# Fitting a helical minibinder to a bacterial response regulator

Our target is a two-component system response regulator from an unclassified Bradyrhizobium, or possibly just one domain of it. The site centres on a helix with exposed hydrophobic side chains, bordered by charged loops.

Here is the target: MPLVFVVDDDTDVIVSLRFLLETEGFSVRTFRSADSLLNAITMDGADCLMIDHRMPGMRGVDLAGLLRERDIDTPIILIAGHPDTSIPAKAAAAGIRHVLVKPACRGRLSGHIWDAISSDSRAFAR

And here is our 70-residue starting binder: MSKFLILFKRFKKIIKKFKKRPGNGKSEPAKDILKDAAAALLEAMEDENVDPSDVDPDDLEELKKFVEEQ

This is the structural model for those sequences.
């Protein structure tokens, strides 16, 4: 059963996401801050990270960069509430394959997670 | 207790808290996620062959309406 770490400071969103993903067969751990995620992923690892871009203290793309600097290769799905032309470049630099905009991410979050998990690291370039 | 019944009980609590808070019933990203969760619950009910008598009929109808809400 894949383990998904979800980082989001919006309580209604994180509760809803956890429930949805657990209903679809994922194990889920939730985090309200980048620091708590960094501690947990370093110690325990996960199969996929779902990271909100707008968090207090650290932007999601910057968190992704830190993870890669620490050789943490876990697939990342970035969730953004507002389109920003700079996000795709920073996301690509951190190896993020999926950038989902909240109004457009309805449905099939599990499909994005399975795609991220099932991709070979070498398939990233393709 | 079946996995569906456990999840459905949790879903009802989540929906009540979401609707009950001042202003919180209007979070569109959370509402959209909850619609997907309701659809997944209906699929789980069918996949597990849940006995309909174990589910309050009013609750089941509300779940179906939530999935189909526009």
């Amino acid at each position: 059963m894949p383990l998904v770490f979800v980082v989001d400071d919006d309580t209604d969103v994180i509760v809803s996401l956890r429930f949805l993903l657990e209903t679809e067969g994922f194990s889920v751990r939730t985090f309200r801050s980048a620091d708590s995620l960094l501690n947990a992923i370093t110690m325990d690892g996960a199969d996929c990270l779902m990271i909100d871009h707008r968090m207090p203290g650290m932007r999601g793309v910057d968190l992704a960069g830190l993870l890669r600097e620490r050789d943490i290769d876990t697939p990342i799905i970035l969730i953004a509430g507002h389109p920003d032309t700079s996000i795709p470049a920073k996301a690509a630099a951190a190896g993020i394959r999926h950038v989902l905009v909240k109004p457009a991410c309805r449905g099939r979050l599990s499909g994005h997670i399975w795609d991220a998990i099932s991709s070979d690291s070498r398939a990233f370039a393709r | 207790m079946s996995k569906f019944l456990i999840l459905f009980k949790r879903f009802k609590k989540i929906i009540k808290k979401f609707k009950k808070r001042p202003g919180n019933g209007k979070s569109e990203p959370a509402k959209d996620i909850l619609k997907d969760a309701a659809a997944a619950l209906l699929e789980a009910m069918e996949d597990e062959n849940v006995d309909p008598s174990d589910v309050d009929p009013d609750d089941l109808e509300e779940l179906k309406k939530f999935v189909e809400e526009q």

Binder helix 1 lies against target V15 and F19, helix 2 covers target S16, L17 and L20, and a loop joins the two. All structures and binding outcomes here come from computation, with nothing measured. Each trial makes two substitutions in the best design so far. Substituted positions always belong to the binder, and the residues they touch to the target.

## The edges of the interface

Trial 1 changes L to A at position 7, which touches target F19 and T23, and N to R at loop position 24, which has no steady partner. Predicted binding is about the same, so we keep the starting design. A7 still reaches F19, suggesting that the T23 contact is dispensable.

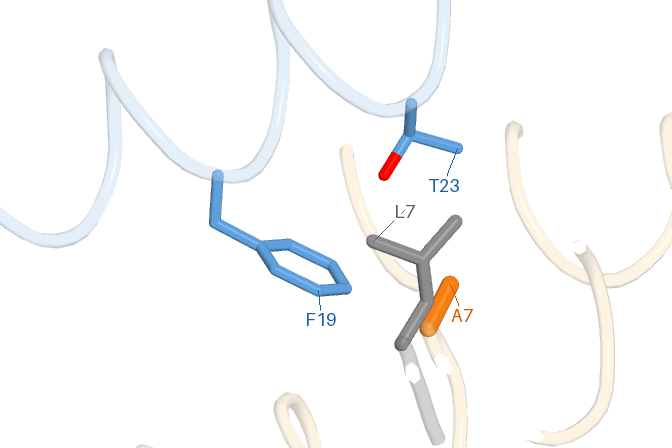
L to A at position 7 near target F19 and T23, with the old side chain gray, the new one orange and target residues blue. Here and below, any dashes link polar atoms that lie close in one sampled model; the text goes by what most predictions agree on, which may be fewer bonds.

In trial 2 we have F to L at position 18, against target D12, and D to S at position 32, which grazes R106. Again predicted binding hardly moves, and neither is kept. L18 retains D12, while S32 hydrogen-bonds to the backbone of target A104 without evident benefit.

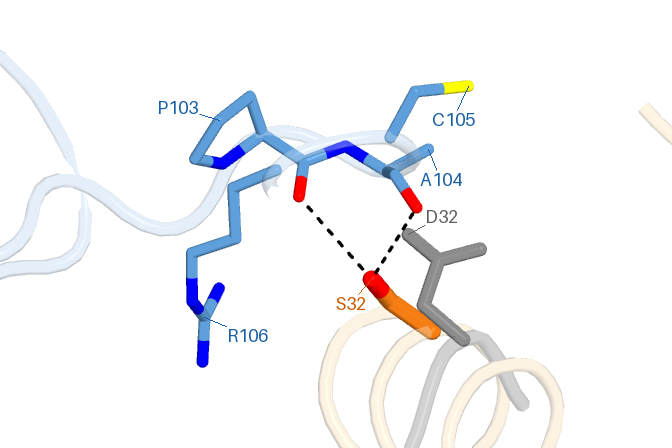
D to S at position 32, beside target P103 through R106.

Trial 3 takes D to E at position 32, near target R106, and L to I at position 34, on S16. This variant is predicted to bind worse. The contacts scarcely change and don't explain why.

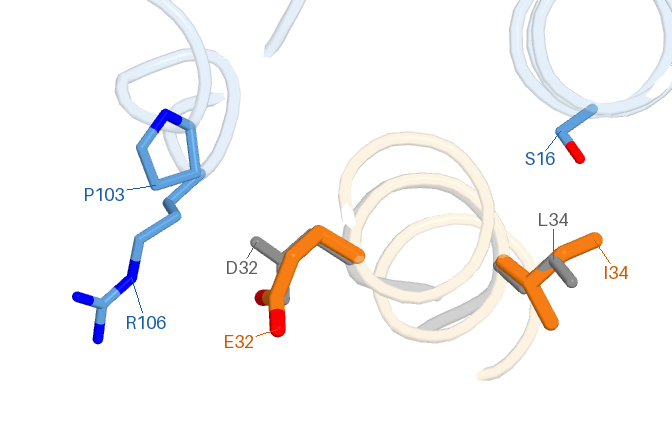
D to E at position 32 and L to I at position 34, with target S16, P103 and R106.

## The two helical faces

Trial 4 changes I to A at position 14, over target V15 and F19, and A to Y at position 30, against D12 and V13. Predicted binding is far worse, with no reliable placement of the binder. Alanine may remove useful packing, or tyrosine may be too large for its space.

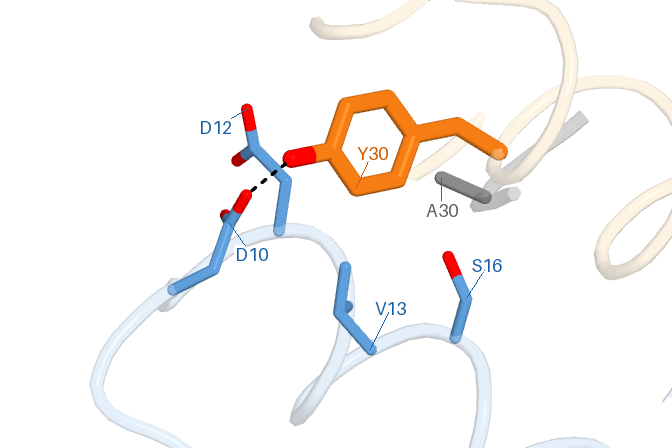
A to Y at position 30, with target D12, V13 and S16.

Binder R10 rests on target F19 and forms a salt bridge with E22, though it lies near the like-charged R18. Trial 5 makes R to Q at position 10, plus M to A at position 45, which has no lasting contact. The pair is predicted to bind worse. Q10 keeps F19 but loses the salt bridge, a plausible cause.

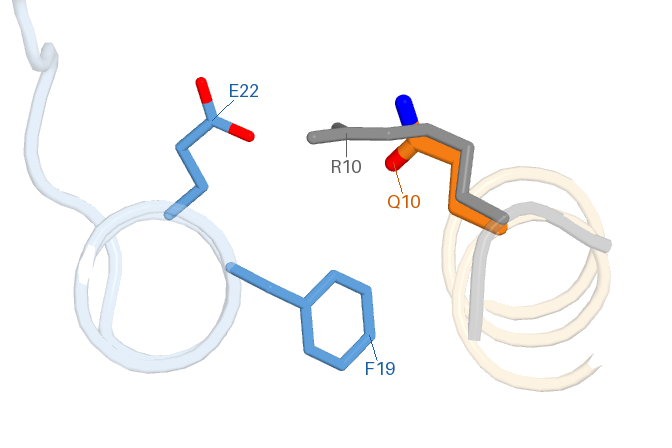
R to Q at position 10, with target F19 and E22.

Trial 6 alters two neighbours of target F19: R to V at position 10 and L to H at position 41. Modelled binding is far worse, and no convincing complex forms. Losing the charge and putting a polar ring beside F19 could both hurt.

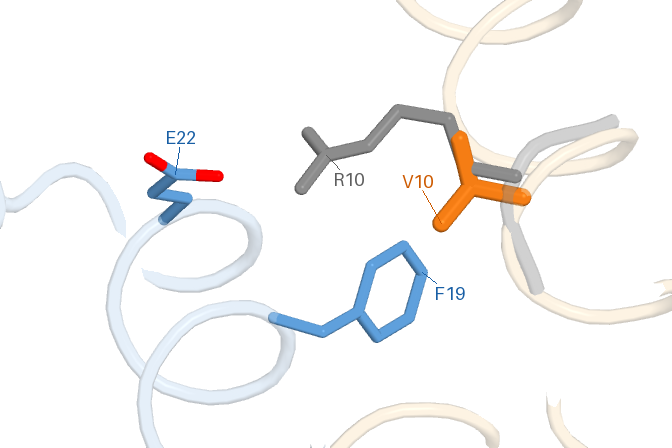
R to V at position 10, laid onto the earlier pose beside target F19 and E22.

For trial 7, take L to V at position 7, on target F19 and T23, and D to Y at position 36, on L20. The design is predicted to bind far worse. Its placement is uncertain, so contacts cannot tell us which substitution matters.

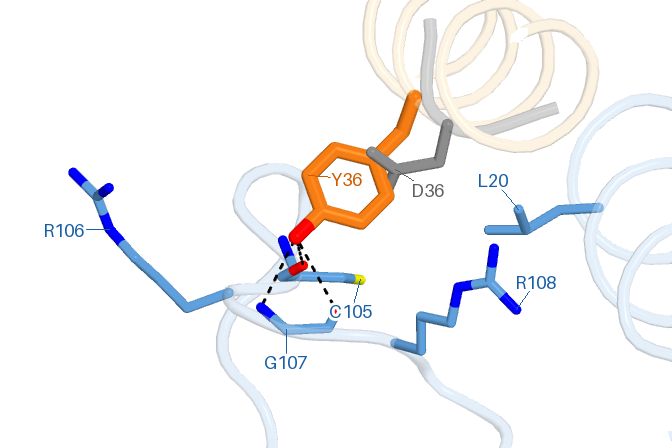
D to Y at position 36, with target L20 and C105 through R108.

Trial 8 brings F to M at position 11, on target F19, and I to L at position 33, on S16, L17 and L20. Here too predicted binding is far worse, with no dependable structure. Both positions stay hydrophobic, so shape probably matters.

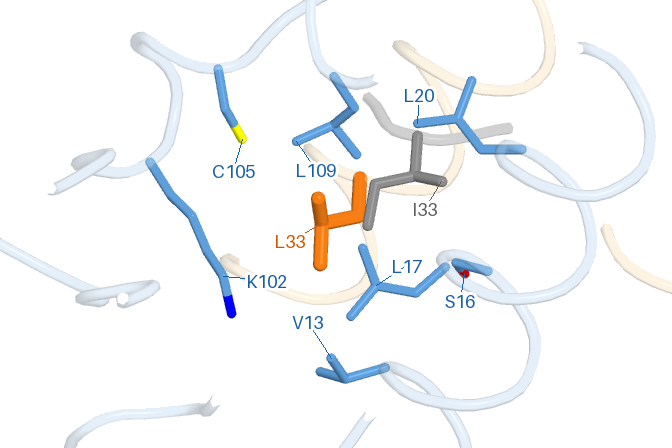
I to L at position 33, among target S16, L17 and L20.

Trial 9 combines R to M at position 10, the partner of target F19 and E22, with F to L at position 18, on D12. Binding is predicted to be worse. Both residues keep their packing, which again points to the missing salt bridge.

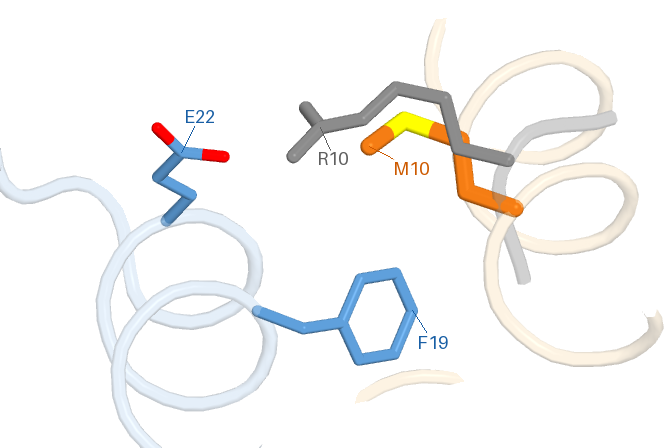
R to M at position 10, with target F19 and E22.

In trial 10, F to M at position 11, on target F19, comes with P to S at position 29, on K102. The prediction is far worse binding, without a settled arrangement. Both variants carrying M11 behave this way, hinting that position 11 needs a ring.

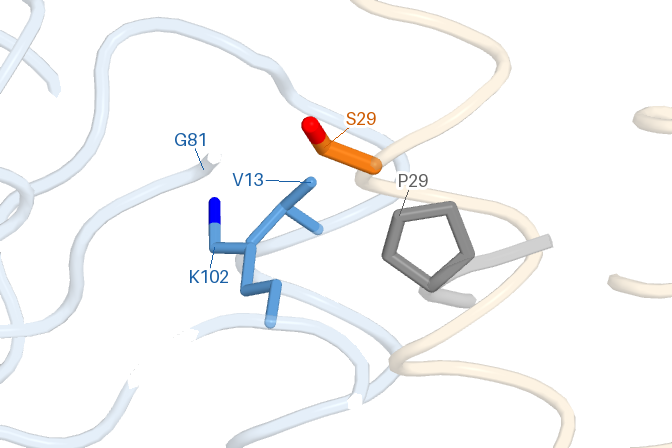
P to S at position 29, with target V13, G81 and K102.

Trial 11 makes D to S at position 32, just reaching target R106, and I to F at position 33, on S16, L17 and L20. This one is predicted to bind better, and we carry both forward. S32 has no steady partner, while F33 keeps the old contacts and adds target V13 and K102. The larger ring probably fills that space more completely, although it is not tested alone.

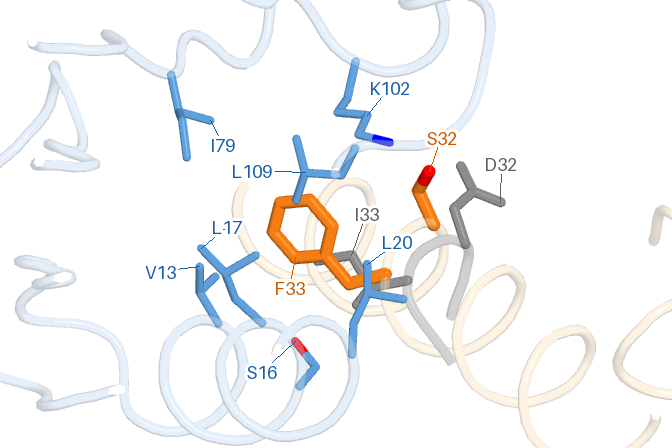
I to F at position 33 and D to S at position 32, with target V13, L17, L20 and K102.

Trial 12 tries F to E at position 18, now only brushing target D12, and S to A at the unengaged position 32. Predicted binding gets worse. A32 picks up target P103, but E18 puts a negative charge near D12, and repulsion may outweigh that gain.

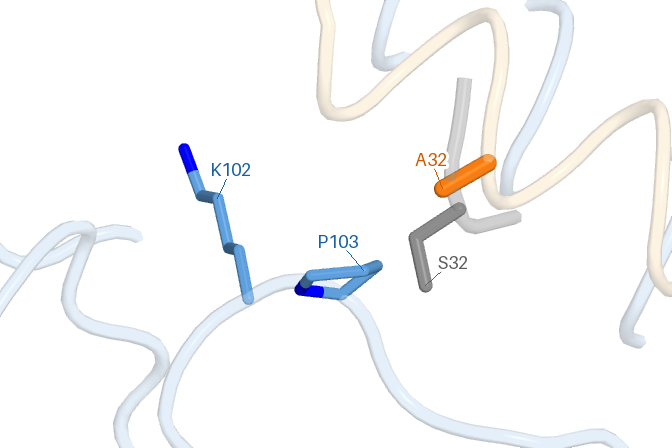
S to A at position 32, with target K102 and P103.

Next, trial 13 changes F to Y at position 11, on target F19, and A to V at position 39, which lacks a regular contact. The result is predicted to bind better and becomes the best design so far. Y11 keeps a ring on F19 and V39 finds no partner, so the contacts leave the gain unexplained.

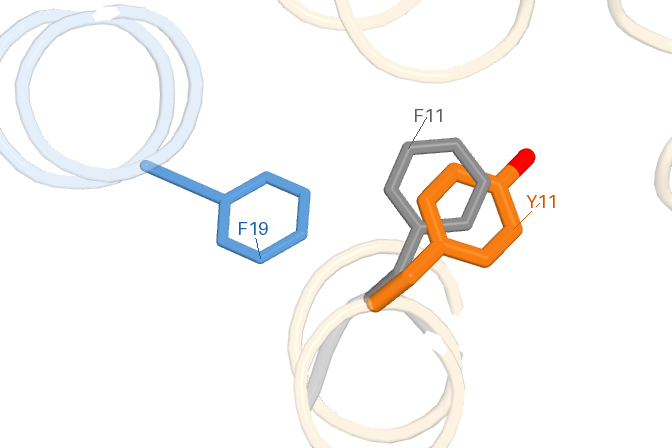
F to Y at position 11, against target F19.

Trial 14 pairs R to V at position 10, touching target F19 and E22, with D to F at position 36, on L20. It is predicted to bind worse. F36 adds target A104, but the E22 salt bridge goes, as does one between binder E43 and target R108. Extra packing apparently cannot replace them.

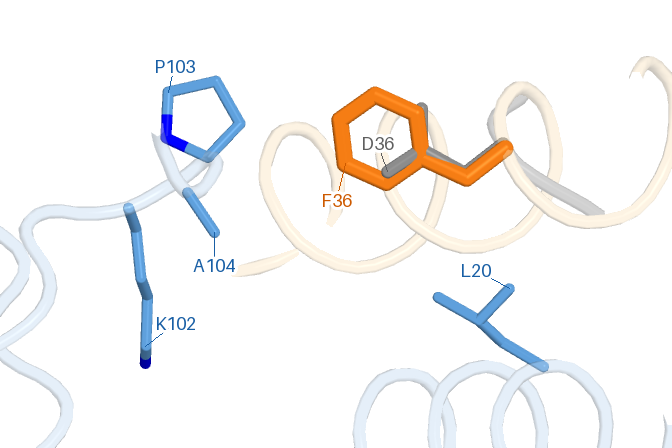
D to F at position 36, with target L20 and A104.

## The loop and the start of helix 2

By now, binder K26 forms salt bridges with target D8, D9 and D52 and a hydrogen bond to the backbone of R54. Trial 15 makes K to V at position 26 and Y to K at position 11, on target F19. Predicted binding is far worse. V26 merely grazes D12, K11 hardly reaches F19, and binder L34 and L41 lose contacts. Two anchors, one charged and one aromatic, seem to go together.

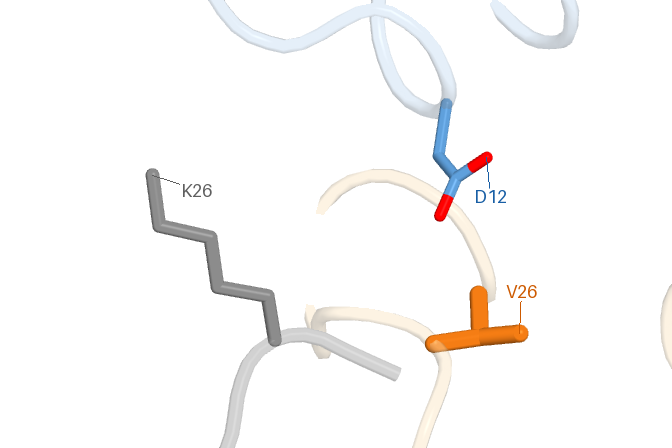
K to V at position 26 near target D12, with the old binder laid onto the new pose.

Trial 16 changes A to K at position 30, against target D12 and V13, and F to V at position 33, whose contacts span V13, L20 and K102. The variant is predicted to bind far worse and cannot be placed reliably. Lysine may crowd a tight spot while valine leaves a gap.

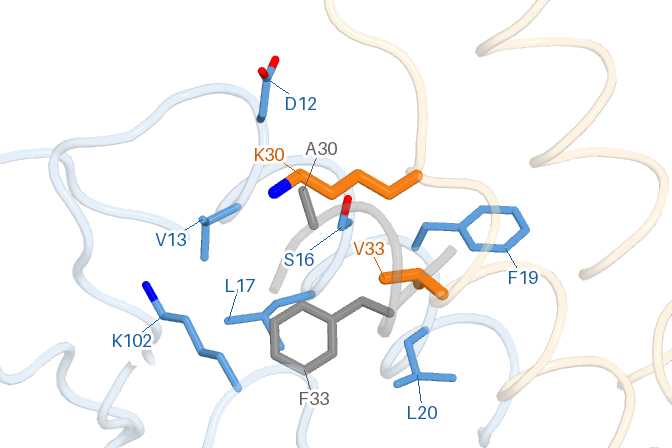
F to V at position 33 and A to K at position 30, with target D12, V13, L20 and K102.

In trial 17 we have K to D at position 26, facing the target's three aspartates, and F to E at position 33, on V13, L17 and L20. Computed binding is far worse, with no trustworthy complex. Charge repulsion and an acid buried among hydrophobic residues are both likely costs.

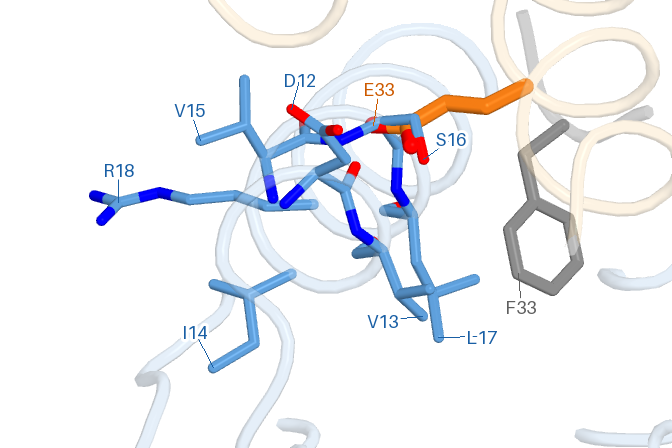
F to E at position 33, laid onto the earlier pose beside target D12 through R18.

Trial 18 makes F to L at position 18, on target D12, and P to L at position 29, now lightly touching V13. The design is predicted to bind better, so both stay. L29 nestles against target V13, I79 and K102. Binder F33 also reaches I79, and hydrogen bonds link binder S32 to K102 and the binder's A30 backbone to S16. Since L18 brings no new contact, packing around L29 is the likelier explanation.

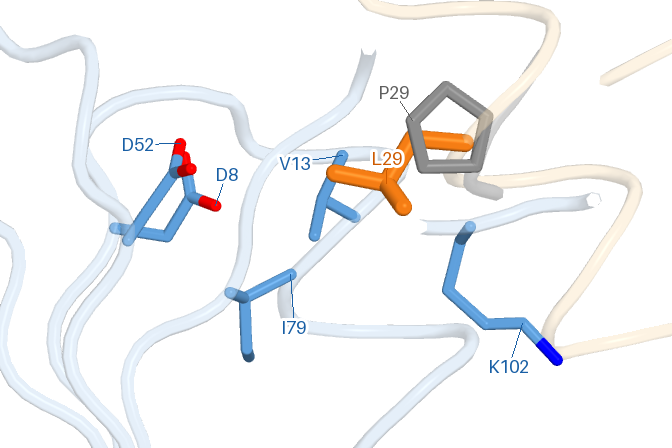
P to L at position 29, with target V13, I79 and K102.

Trial 19 takes Y to F at position 11, on target F19, and A to S at position 30, which touches D12, V13 and S16. Predicted binding becomes far worse. Both positions keep their packing, but the backbone hydrogen bond to S16 disappears, and binder L34 shifts from F19 to S16. Serine may disturb a close fit, though losing the tyrosine hydroxyl could also contribute.

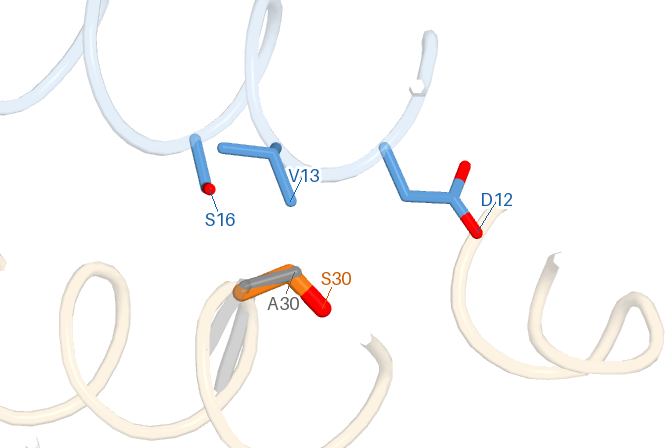
A to S at position 30, with target D12, V13 and S16.

## The whole interface

The best design overall comes from trial 18 and is predicted to bind far better than the start, with a confidently modelled interface. It carries Y11, L18, L29, S32, F33 and V39.

Its sequence is: MSKFLILFKRYKKIIKKLKKRPGNGKSELAKSFLKDAAVALLEAMEDENVDPSDVDPDDLEELKKFVEEQ

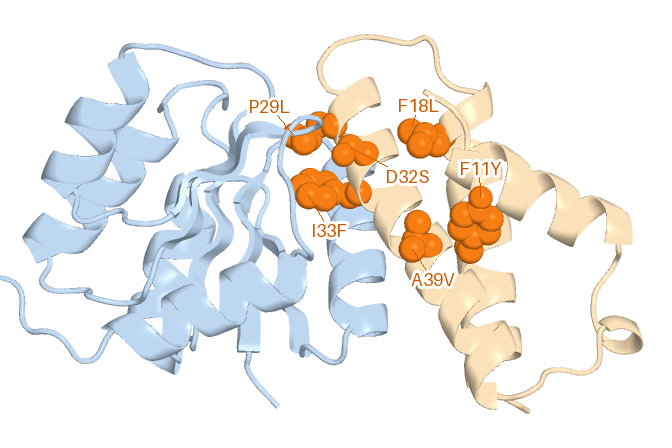
The final complex, with the target pale blue, the binder pale orange and side chains that differ from the start as orange spheres.

So what does this target want? Substitutions come in pairs, so individual roles remain inferences. The predictions favor an aromatic ring at binder position 11 against target F19, surrounded by hydrophobic residues at binder positions 7, 14, 34 and 41. They favor leucine at 29 and phenylalanine at 33 against target V13, I79 and K102, with a small alanine at 30. They also favor two positive charges: binder K26 among the target's aspartates, and binder R10 beside target E22.

The predictions argue against enlarging position 30, shrinking 33, putting aromatic rings at 36, removing either positive charge, or introducing acids at 18, 26 or 33.